Q: What surface of the target does the binder cover?

A: It covers a helix and the neighbouring strands of a WGR domain-containing protein from Micromonosporaceae, a hydrophobic patch edged with charged residues. Nothing here is measured: the structures and all effects on binding are computed predictions.

Q: The target sequence is: MGRVEHWFNRSYRAGRRDVYLLRTPTGWQVVGREGGSGGREVTYYFDDEAEARRMVQAMKDAVPAHLGNWALMPQPPGR

The starting binder, a nanobody, is: QVQLQESGGGLVQAGGSLRLSCAASRSLRFLISMNWYRQPPGMQRELVATIKGSGKTNYADSVKGRFTISRDRARNTVYLQMNSLKPEDTGVYYCNAVQIASGGYEPEEYWGQGTQVTVSS

Predicted starting complex, target first:
Amino acid sequence: MGRVEHWFNRSYRAGRRDVYLLRTPTGWQVVGREGGSGGREVTYYFDDEAEARRMVQAMKDAVPAHLGNWALMPQPPGR
Amino acid sequence: QVQLQESGGGLVQAGGSLRLSCAASRSLRFLISMNWYRQPPGMQRELVATIKGSGKTNYADSVKGRFTISRDRARNTVYLQMNSLKPEDTGVYYCNAVQIASGGYEPEEYWGQGTQVTVSS
Repeated sequence: MGRVEHWFNRSYRAGRRDVYLLRTPTGWQVVGREGGSGGREVTYYFDDEAEARRMVQAMKDAVPAHLGNWALMPQPPGR
Repeated sequence: QVQLQESGGGLVQAGGSLRLSCAASRSLRFLISMNWYRQPPGMQRELVATIKGSGKTNYADSVKGRFTISRDRARNTVYLQMNSLKPEDTGVYYCNAVQIASGGYEPEEYWGQGTQVTVSS
């Protein structure tokens, strides 16, 4: 239902990658976005948190090394 | 590019055992799952067993308690131990792997060519 974590690879335009971890009513969701706002998103669903967090790490590891400067973003204000 | 090669199939009498192997040509670093499917003669291919990147496993009801999927990460190989085989287990067994694409996040899917398992009564 809500965003738990947001990772940003501190790259811009085509090199930008964002990875989101979300809690849903039935489990967990991980979203990878390529290219920033309006970019292509791919979503995976998981029953448990550990599997979802493995996917978060896999998405972070899947980028080329020079794009892998990941930062954990602050949580957005209570929306 | 990843290639999958199955081995271990053959002819076995009902009640017997076989162990299938599926070797990947290179490491699957971003693995979502490795899967065994089977296609009985004249029937649709069906999922038999799954092992996720986490190591969590799932089985079709028809094989629970008789089949075990396992993974050797160092050898890039997944196994299907098949015990208490029945004639209805006869079919072509296919290995399947799914991982996320390098550079993007789309799933990439790989299939082996299959190995024949024949269980005689």

Numbering runs sequentially along each chain, and every substitution is in the binder.

The first trial makes I100Y and E106D in CDR3. I100 rests on target Y44, M55, A58, M59 and A62, while E106 touches target V42 and forms a salt bridge with target R40. Should I expect binding to stay intact, or change?

A: Expect a change, much for the worse. No reliable bound arrangement emerges. Tyrosine may crowd the helix, or the shorter aspartate may fall short of the arginine.

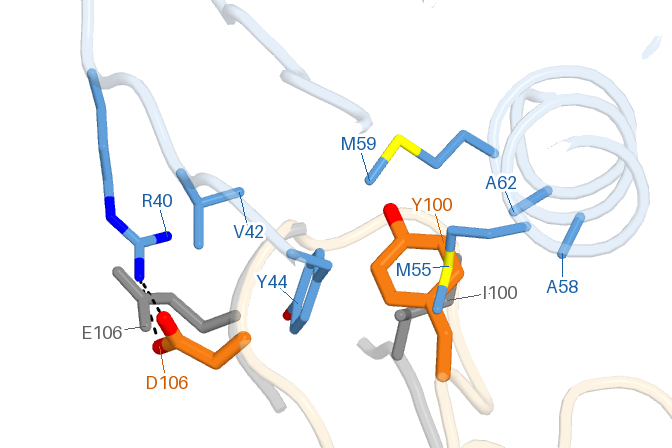
I100Y and E106D are shown near target R40, Y44 and M55, with old side chains gray, new ones orange and target residues blue. Each close-up shows one of several predicted models, with close polar atoms joined by dashes; the discussion ignores those that don't recur across predictions.

Q: Next come G53K, I100S and Y105F. The G53 backbone hydrogen-bonds to target R54, and I100 covers the hydrophobic patch. Y105 lies against target R17, G32, V42 and M59, with hydrogen bonds to target Y44 and M59. Does this sacrifice binding strength?

A: Yes, predicted strength falls steeply, and the binder's placement becomes uncertain. Small, polar serine may leave the patch uncovered, though any of the three could contribute.

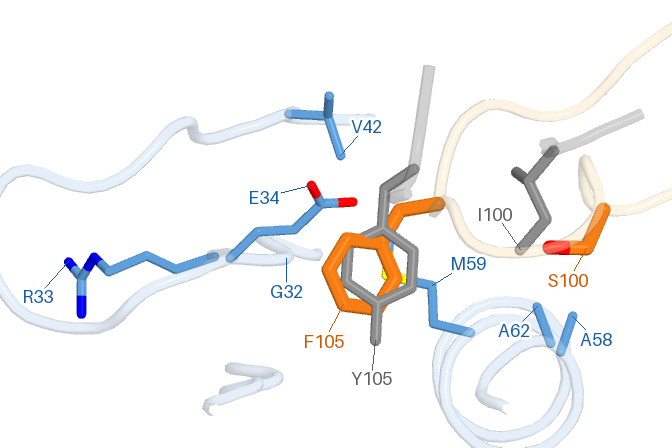
Y105F and I100S are shown with target G32, V42, A58 and M59.

Q: In CDR1, F30 touches target D61 and A62, and I32 touches target Y44 and M55. Does a variant with F30I and I32Y retain less affinity than the working design, still the starting sequence?

A: Yes, it is predicted to retain less. I30 meets target A58 and A62, while Y32 adds target F46 and a hydrogen bond to the target Y45 backbone. But binder K52 loses its salt bridge to target E51, and I100 leaves target A58, suggesting that the new contacts displace useful ones.

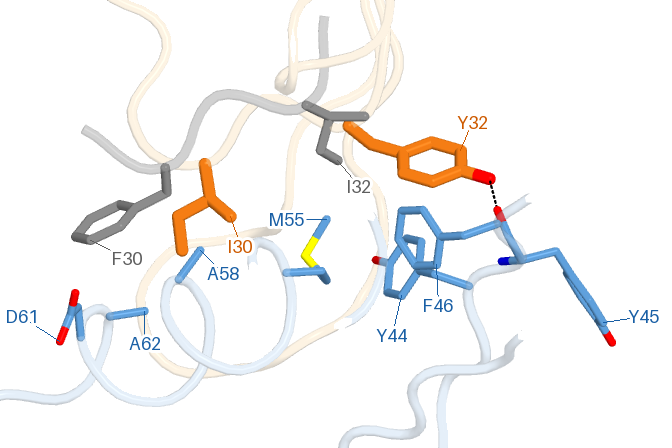
I32Y and F30I appear beside target Y44, Y45, F46 and A62.

Q: What about I32T, S54Y and P107T? I32 sits on target Y44 and M55, S54 in CDR2 hydrogen-bonds to target E51, and P107 grazes target Y44. Should binding stay intact?

A: No, modelled binding becomes far worse, with no dependable pose. Plausible causes include reduced hydrophobic contact, a ring too bulky for serine's place, and a loosened CDR3.

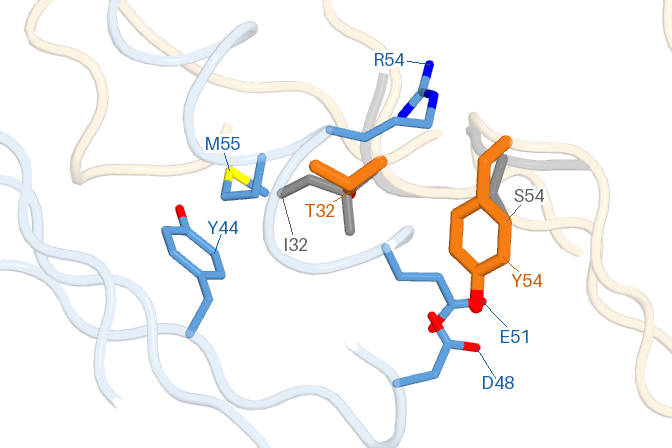
S54Y and I32T, laid onto the earlier design's pose, are shown near target Y44, E51 and M55.

Q: L31 only brushes target R54, and K56 is just within reach of target D48 and E51. Do L31Y and K56Q sacrifice strength?

A: Yes, the computed loss is large, and the binder cannot be placed with confidence. Such faint contacts hardly explain it, although lysine's charge may matter near those acidic residues.

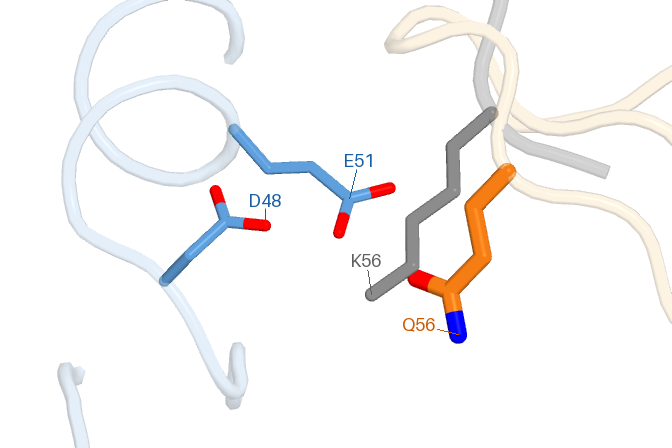
K56Q is shown with target D48 and E51.

Q: G53 has its backbone hydrogen bond to target R54, and S102 skims target A62. With G53S and S102M, is less affinity retained?

A: Yes, predicted affinity is lower. M102 settles against target A62, but S53 makes no lasting contact. Glycine may allow a backbone shape that suits this CDR2.

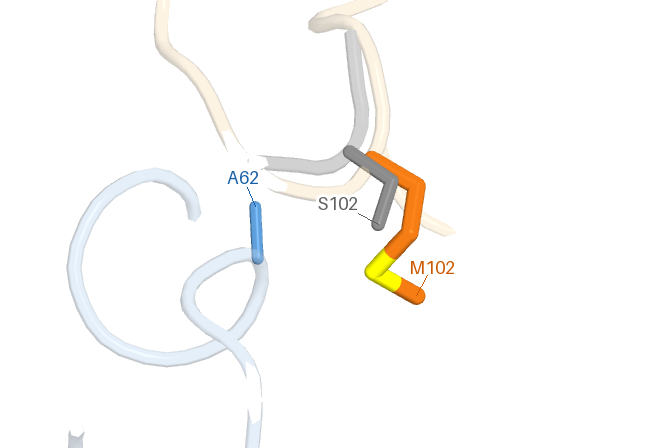
S102M is shown beside target A62.

Q: The next trial combines K52R, I100L and Y105F. K52 pairs with target E51, I100 covers the patch around target M55, and Y105 lies between the strands and target M59, hydrogen-bonding to that residue's backbone. Should I expect binding to change?

A: Yes, for the better in the prediction, and this becomes the working design. R52 keeps the salt bridge, and L100 keeps the patch apart from target A62. F105 loses the bond to target M59 but adds contact with target V19, R33, E34 and V63, while binder G103 loses a hydrogen bond to target R17. The site around position 105 may prefer a nonpolar side chain, but no substitution can be credited alone.

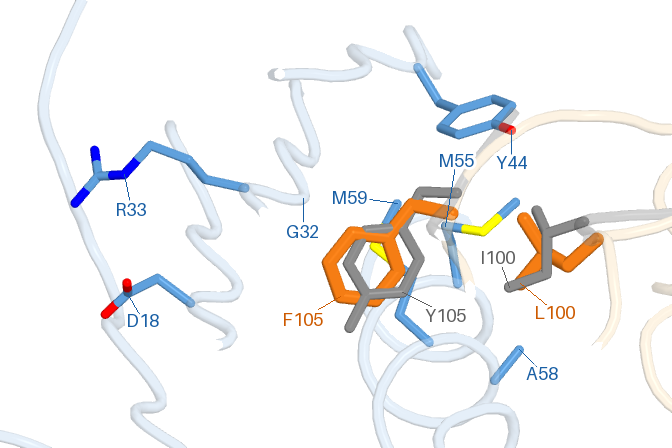
Y105F and I100L appear among target G32, R33, Y44, M55 and M59.

Q: L100 now lies on target Y44, M55, A58 and M59, and G103 shares a backbone hydrogen bond with target A62. Do L100D and G103R cost binding strength?

A: Yes, a great deal of predicted strength, and no trustworthy pose remains. Burying aspartate's charge in a hydrophobic patch is probably costly, and arginine may strain the loop.

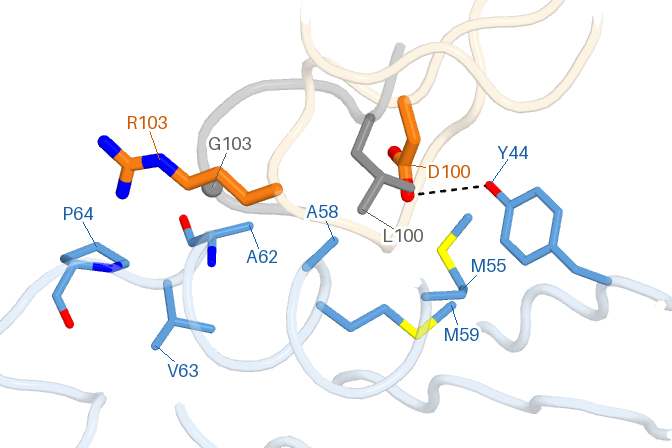
L100D and G103R are shown with target Y44, M55, M59 and A62.

Q: Consider A101M, G103N and E106M. A101 grazes target A62, G103 bonds to its backbone, and E106 contacts target R40 and V42. Does this variant hold less affinity than the working design?

A: Yes, it is computed to hold less. M101 stays marginal, and N103 keeps the backbone bond while reaching target P64. M106 preserves the packing without the salt bridge, and binder K56 loses one with target D47. The lost charge pairs may outweigh the added contact.

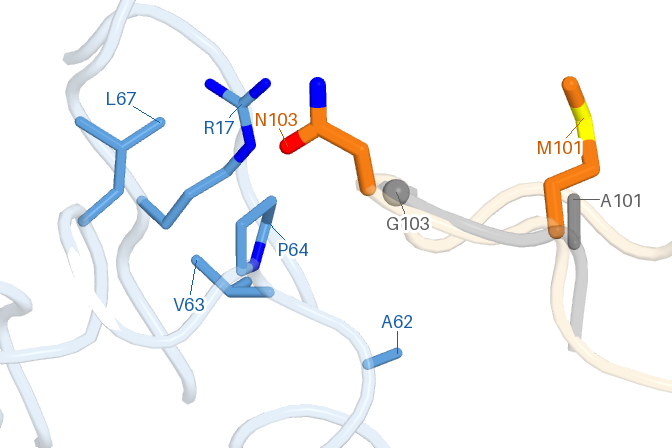
G103N and A101M appear near target R17, A62 and P64.

Q: R52 pairs with target E51, G103 with the target A62 backbone, and E106 with target R40. Should R52K, G103R and E106A leave binding intact?

A: No, they change predicted binding for the worse. All three new residues make only glancing contacts, and binder F30 moves from target D61 and A62 to target R54 and M55. With those anchors gone, the binder seems to shift along the helix.

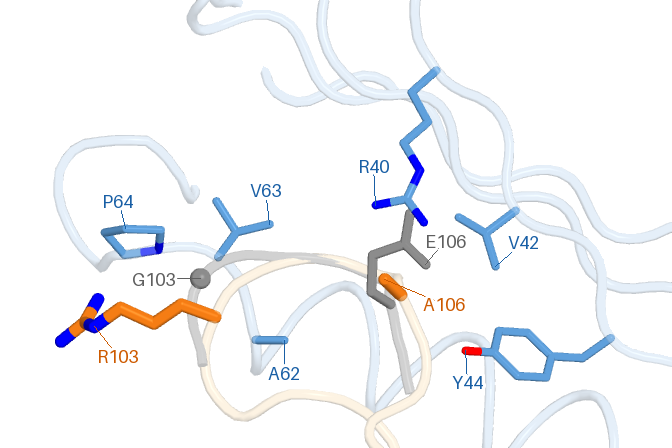
E106A and G103R are shown with target R40, V42, A62 and P64.

Q: I32 rests on target Y44 and M55, while S102 and G104 brush target A62, the latter also target E34. Do I32T, S102G and G104Y sacrifice strength?

A: Yes, modelled strength drops sharply, leaving the pose unresolved. Threonine may cover the patch poorly, or the loop may lack room for tyrosine.

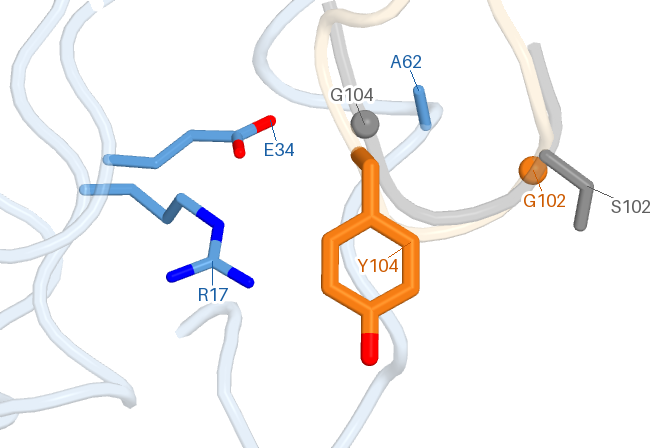
G104Y and S102G appear beside target R17, E34 and A62.

Q: R52 has its salt bridge to target E51, and F105 nestles among target residues including V19, G32, V42 and M59. Is less affinity retained with R52Y and F105M?

A: Yes, far less is predicted, with no convincing placement. Tyrosine cannot replace arginine's charge, which may matter, but this trial does not separate the two substitutions.

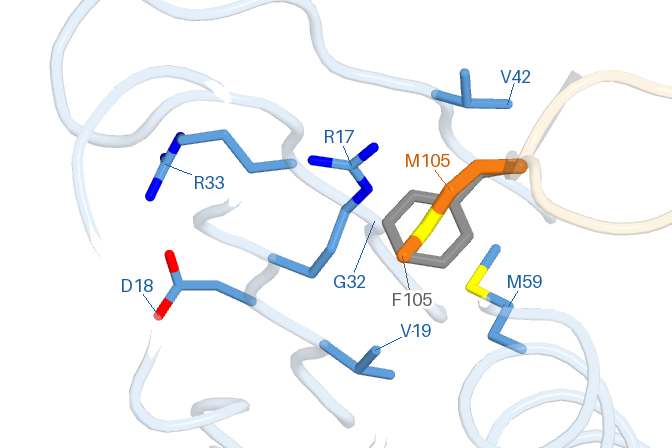
F105M is shown among target R17, V19, G32, V42 and M59.

Q: Now F105M comes with E106L. F105 occupies that same site, and E106 lies on target V42 while pairing with target R40. Should I expect binding to stay intact, or change?

A: Expect a change, much for the better, and this becomes the working design. M105 touches target V19, G32, E34 and M59, keeping a backbone hydrogen bond to target Y44 and adding one to target E34. L106 lies across target E34, R40 and V42. G103 trades its bond to target A62 for one to target R17, while L100 loses target Y44 and K56 its bridge to target D47.

Flexible methionine and nonpolar leucine may together seat the loop better on the strands. The previous loss therefore probably reflects R52Y, or methionine's need for leucine beside it.

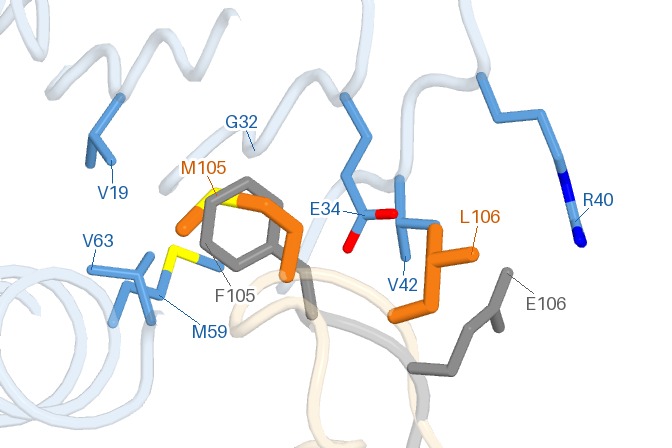
F105M and E106L are shown with target V19, E34, R40, V42 and M59.

Q: L100 now contacts target M55, A58, M59 and A62, and P107 rests on target V42. Do L100P and P107F give up strength?

A: Yes, the predicted loss is large, and no pose is well supported. Proline restricts the backbone, so adding one and removing another may reshape CDR3.

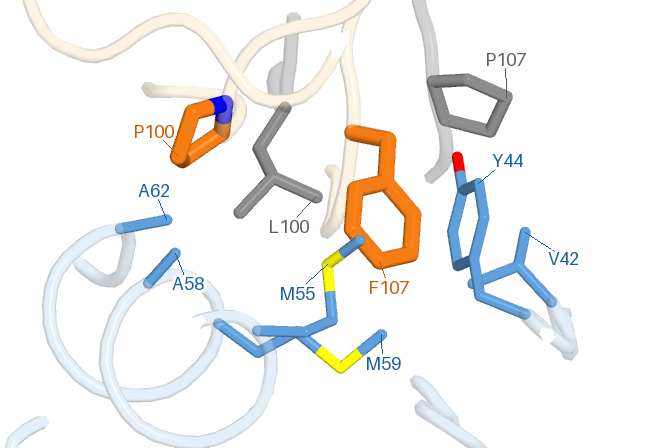
L100P and P107F appear near target V42, Y44, M55 and M59.

Q: G103 hydrogen-bonds to target R17, and M105 to target E34 and Y44. Does a variant with G103S and M105F retain less affinity?

A: Yes, its computed affinity is far lower. S103 keeps its bond, and F105 packs broadly but lacks the bond to target E34. L106 also loses target E34, and L100 swaps target A62 for Y44. This suggests that engaging that strand matters more than broad ring contact, though serine may share the blame.

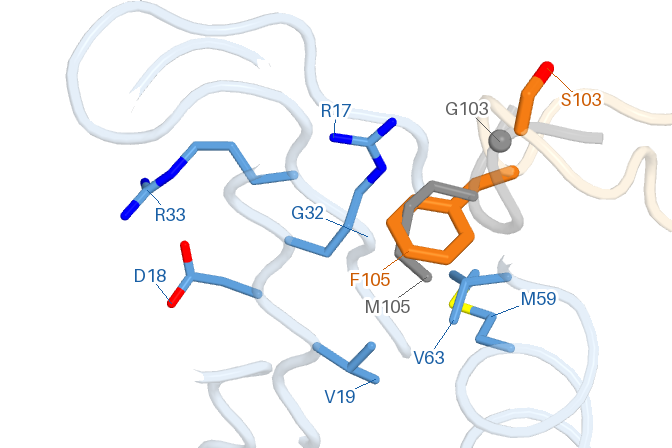
M105F and G103S are shown among target R17, V19, G32 and M59.

Q: I32 touches target Y44 and M55, L100 lies along the helix, and G103 bonds to target R17. Should I expect I32L, L100F and G103E to change binding?

A: Yes, much for the worse in the prediction, with no settled arrangement. The patch may be sensitive to shape as well as hydrophobicity, or glutamate may disturb the loop.

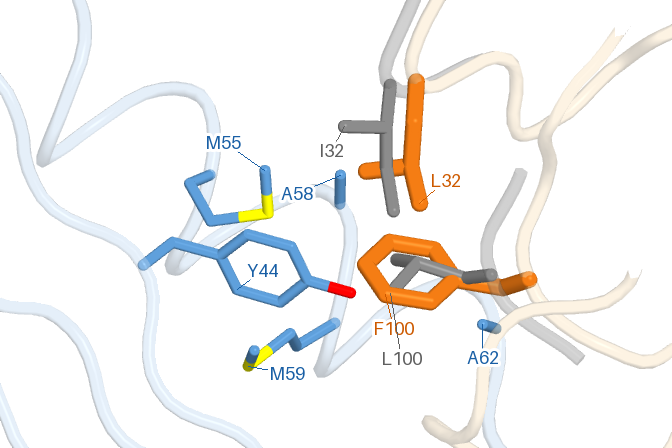
L100F and I32L appear with target Y44, M55, A58 and M59.

Q: Which design comes out best overall?

A: The one carrying K52R, I100L, Y105M and E106L, which has a confidently modelled interface and is predicted to bind far better than the start. Its sequence is: QVQLQESGGGLVQAGGSLRLSCAASRSLRFLISMNWYRQPPGMQRELVATIRGSGKTNYADSVKGRFTISRDRARNTVYLQMNSLKPEDTGVYYCNAVQLASGGMLPEEYWGQGTQVTVSS

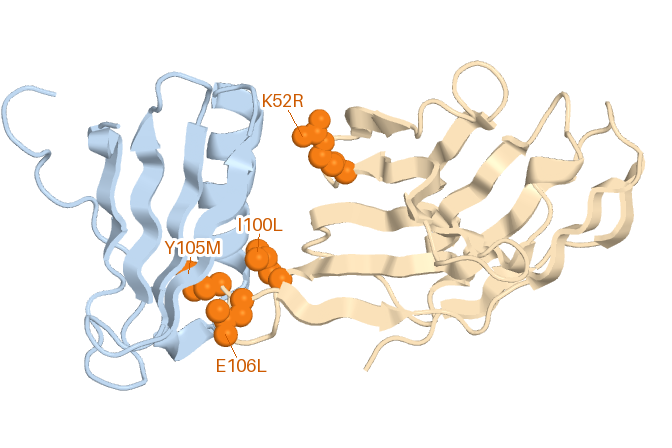
The whole final complex is shown with the target pale blue, the binder pale orange and side chains that differ from the start as orange spheres.

Q: What does this target want from a binder?

A: The predictions favor a nonpolar centre, with binder F30 on the helix, aliphatic I32 on target Y44 and M55, and L100 on target M55, A58, M59 and A62. On the strands they favor flexible M105 beside nonpolar L106, both engaging target E34, with P107 on target V42. The salt bridge to target R40 appears dispensable in that setting. At the acidic edge they favor positive R52 and K56 and a small hydrogen-bonding S54, all meeting target E51, with K56 also reaching target D48.

Because the substitutions come in groups, single-position lessons are inferences. Still, the predictions favor keeping binder glycines 53, 103 and 104, preserving CDR2's positive charges, and avoiding polar, aromatic or proline replacements at position 100.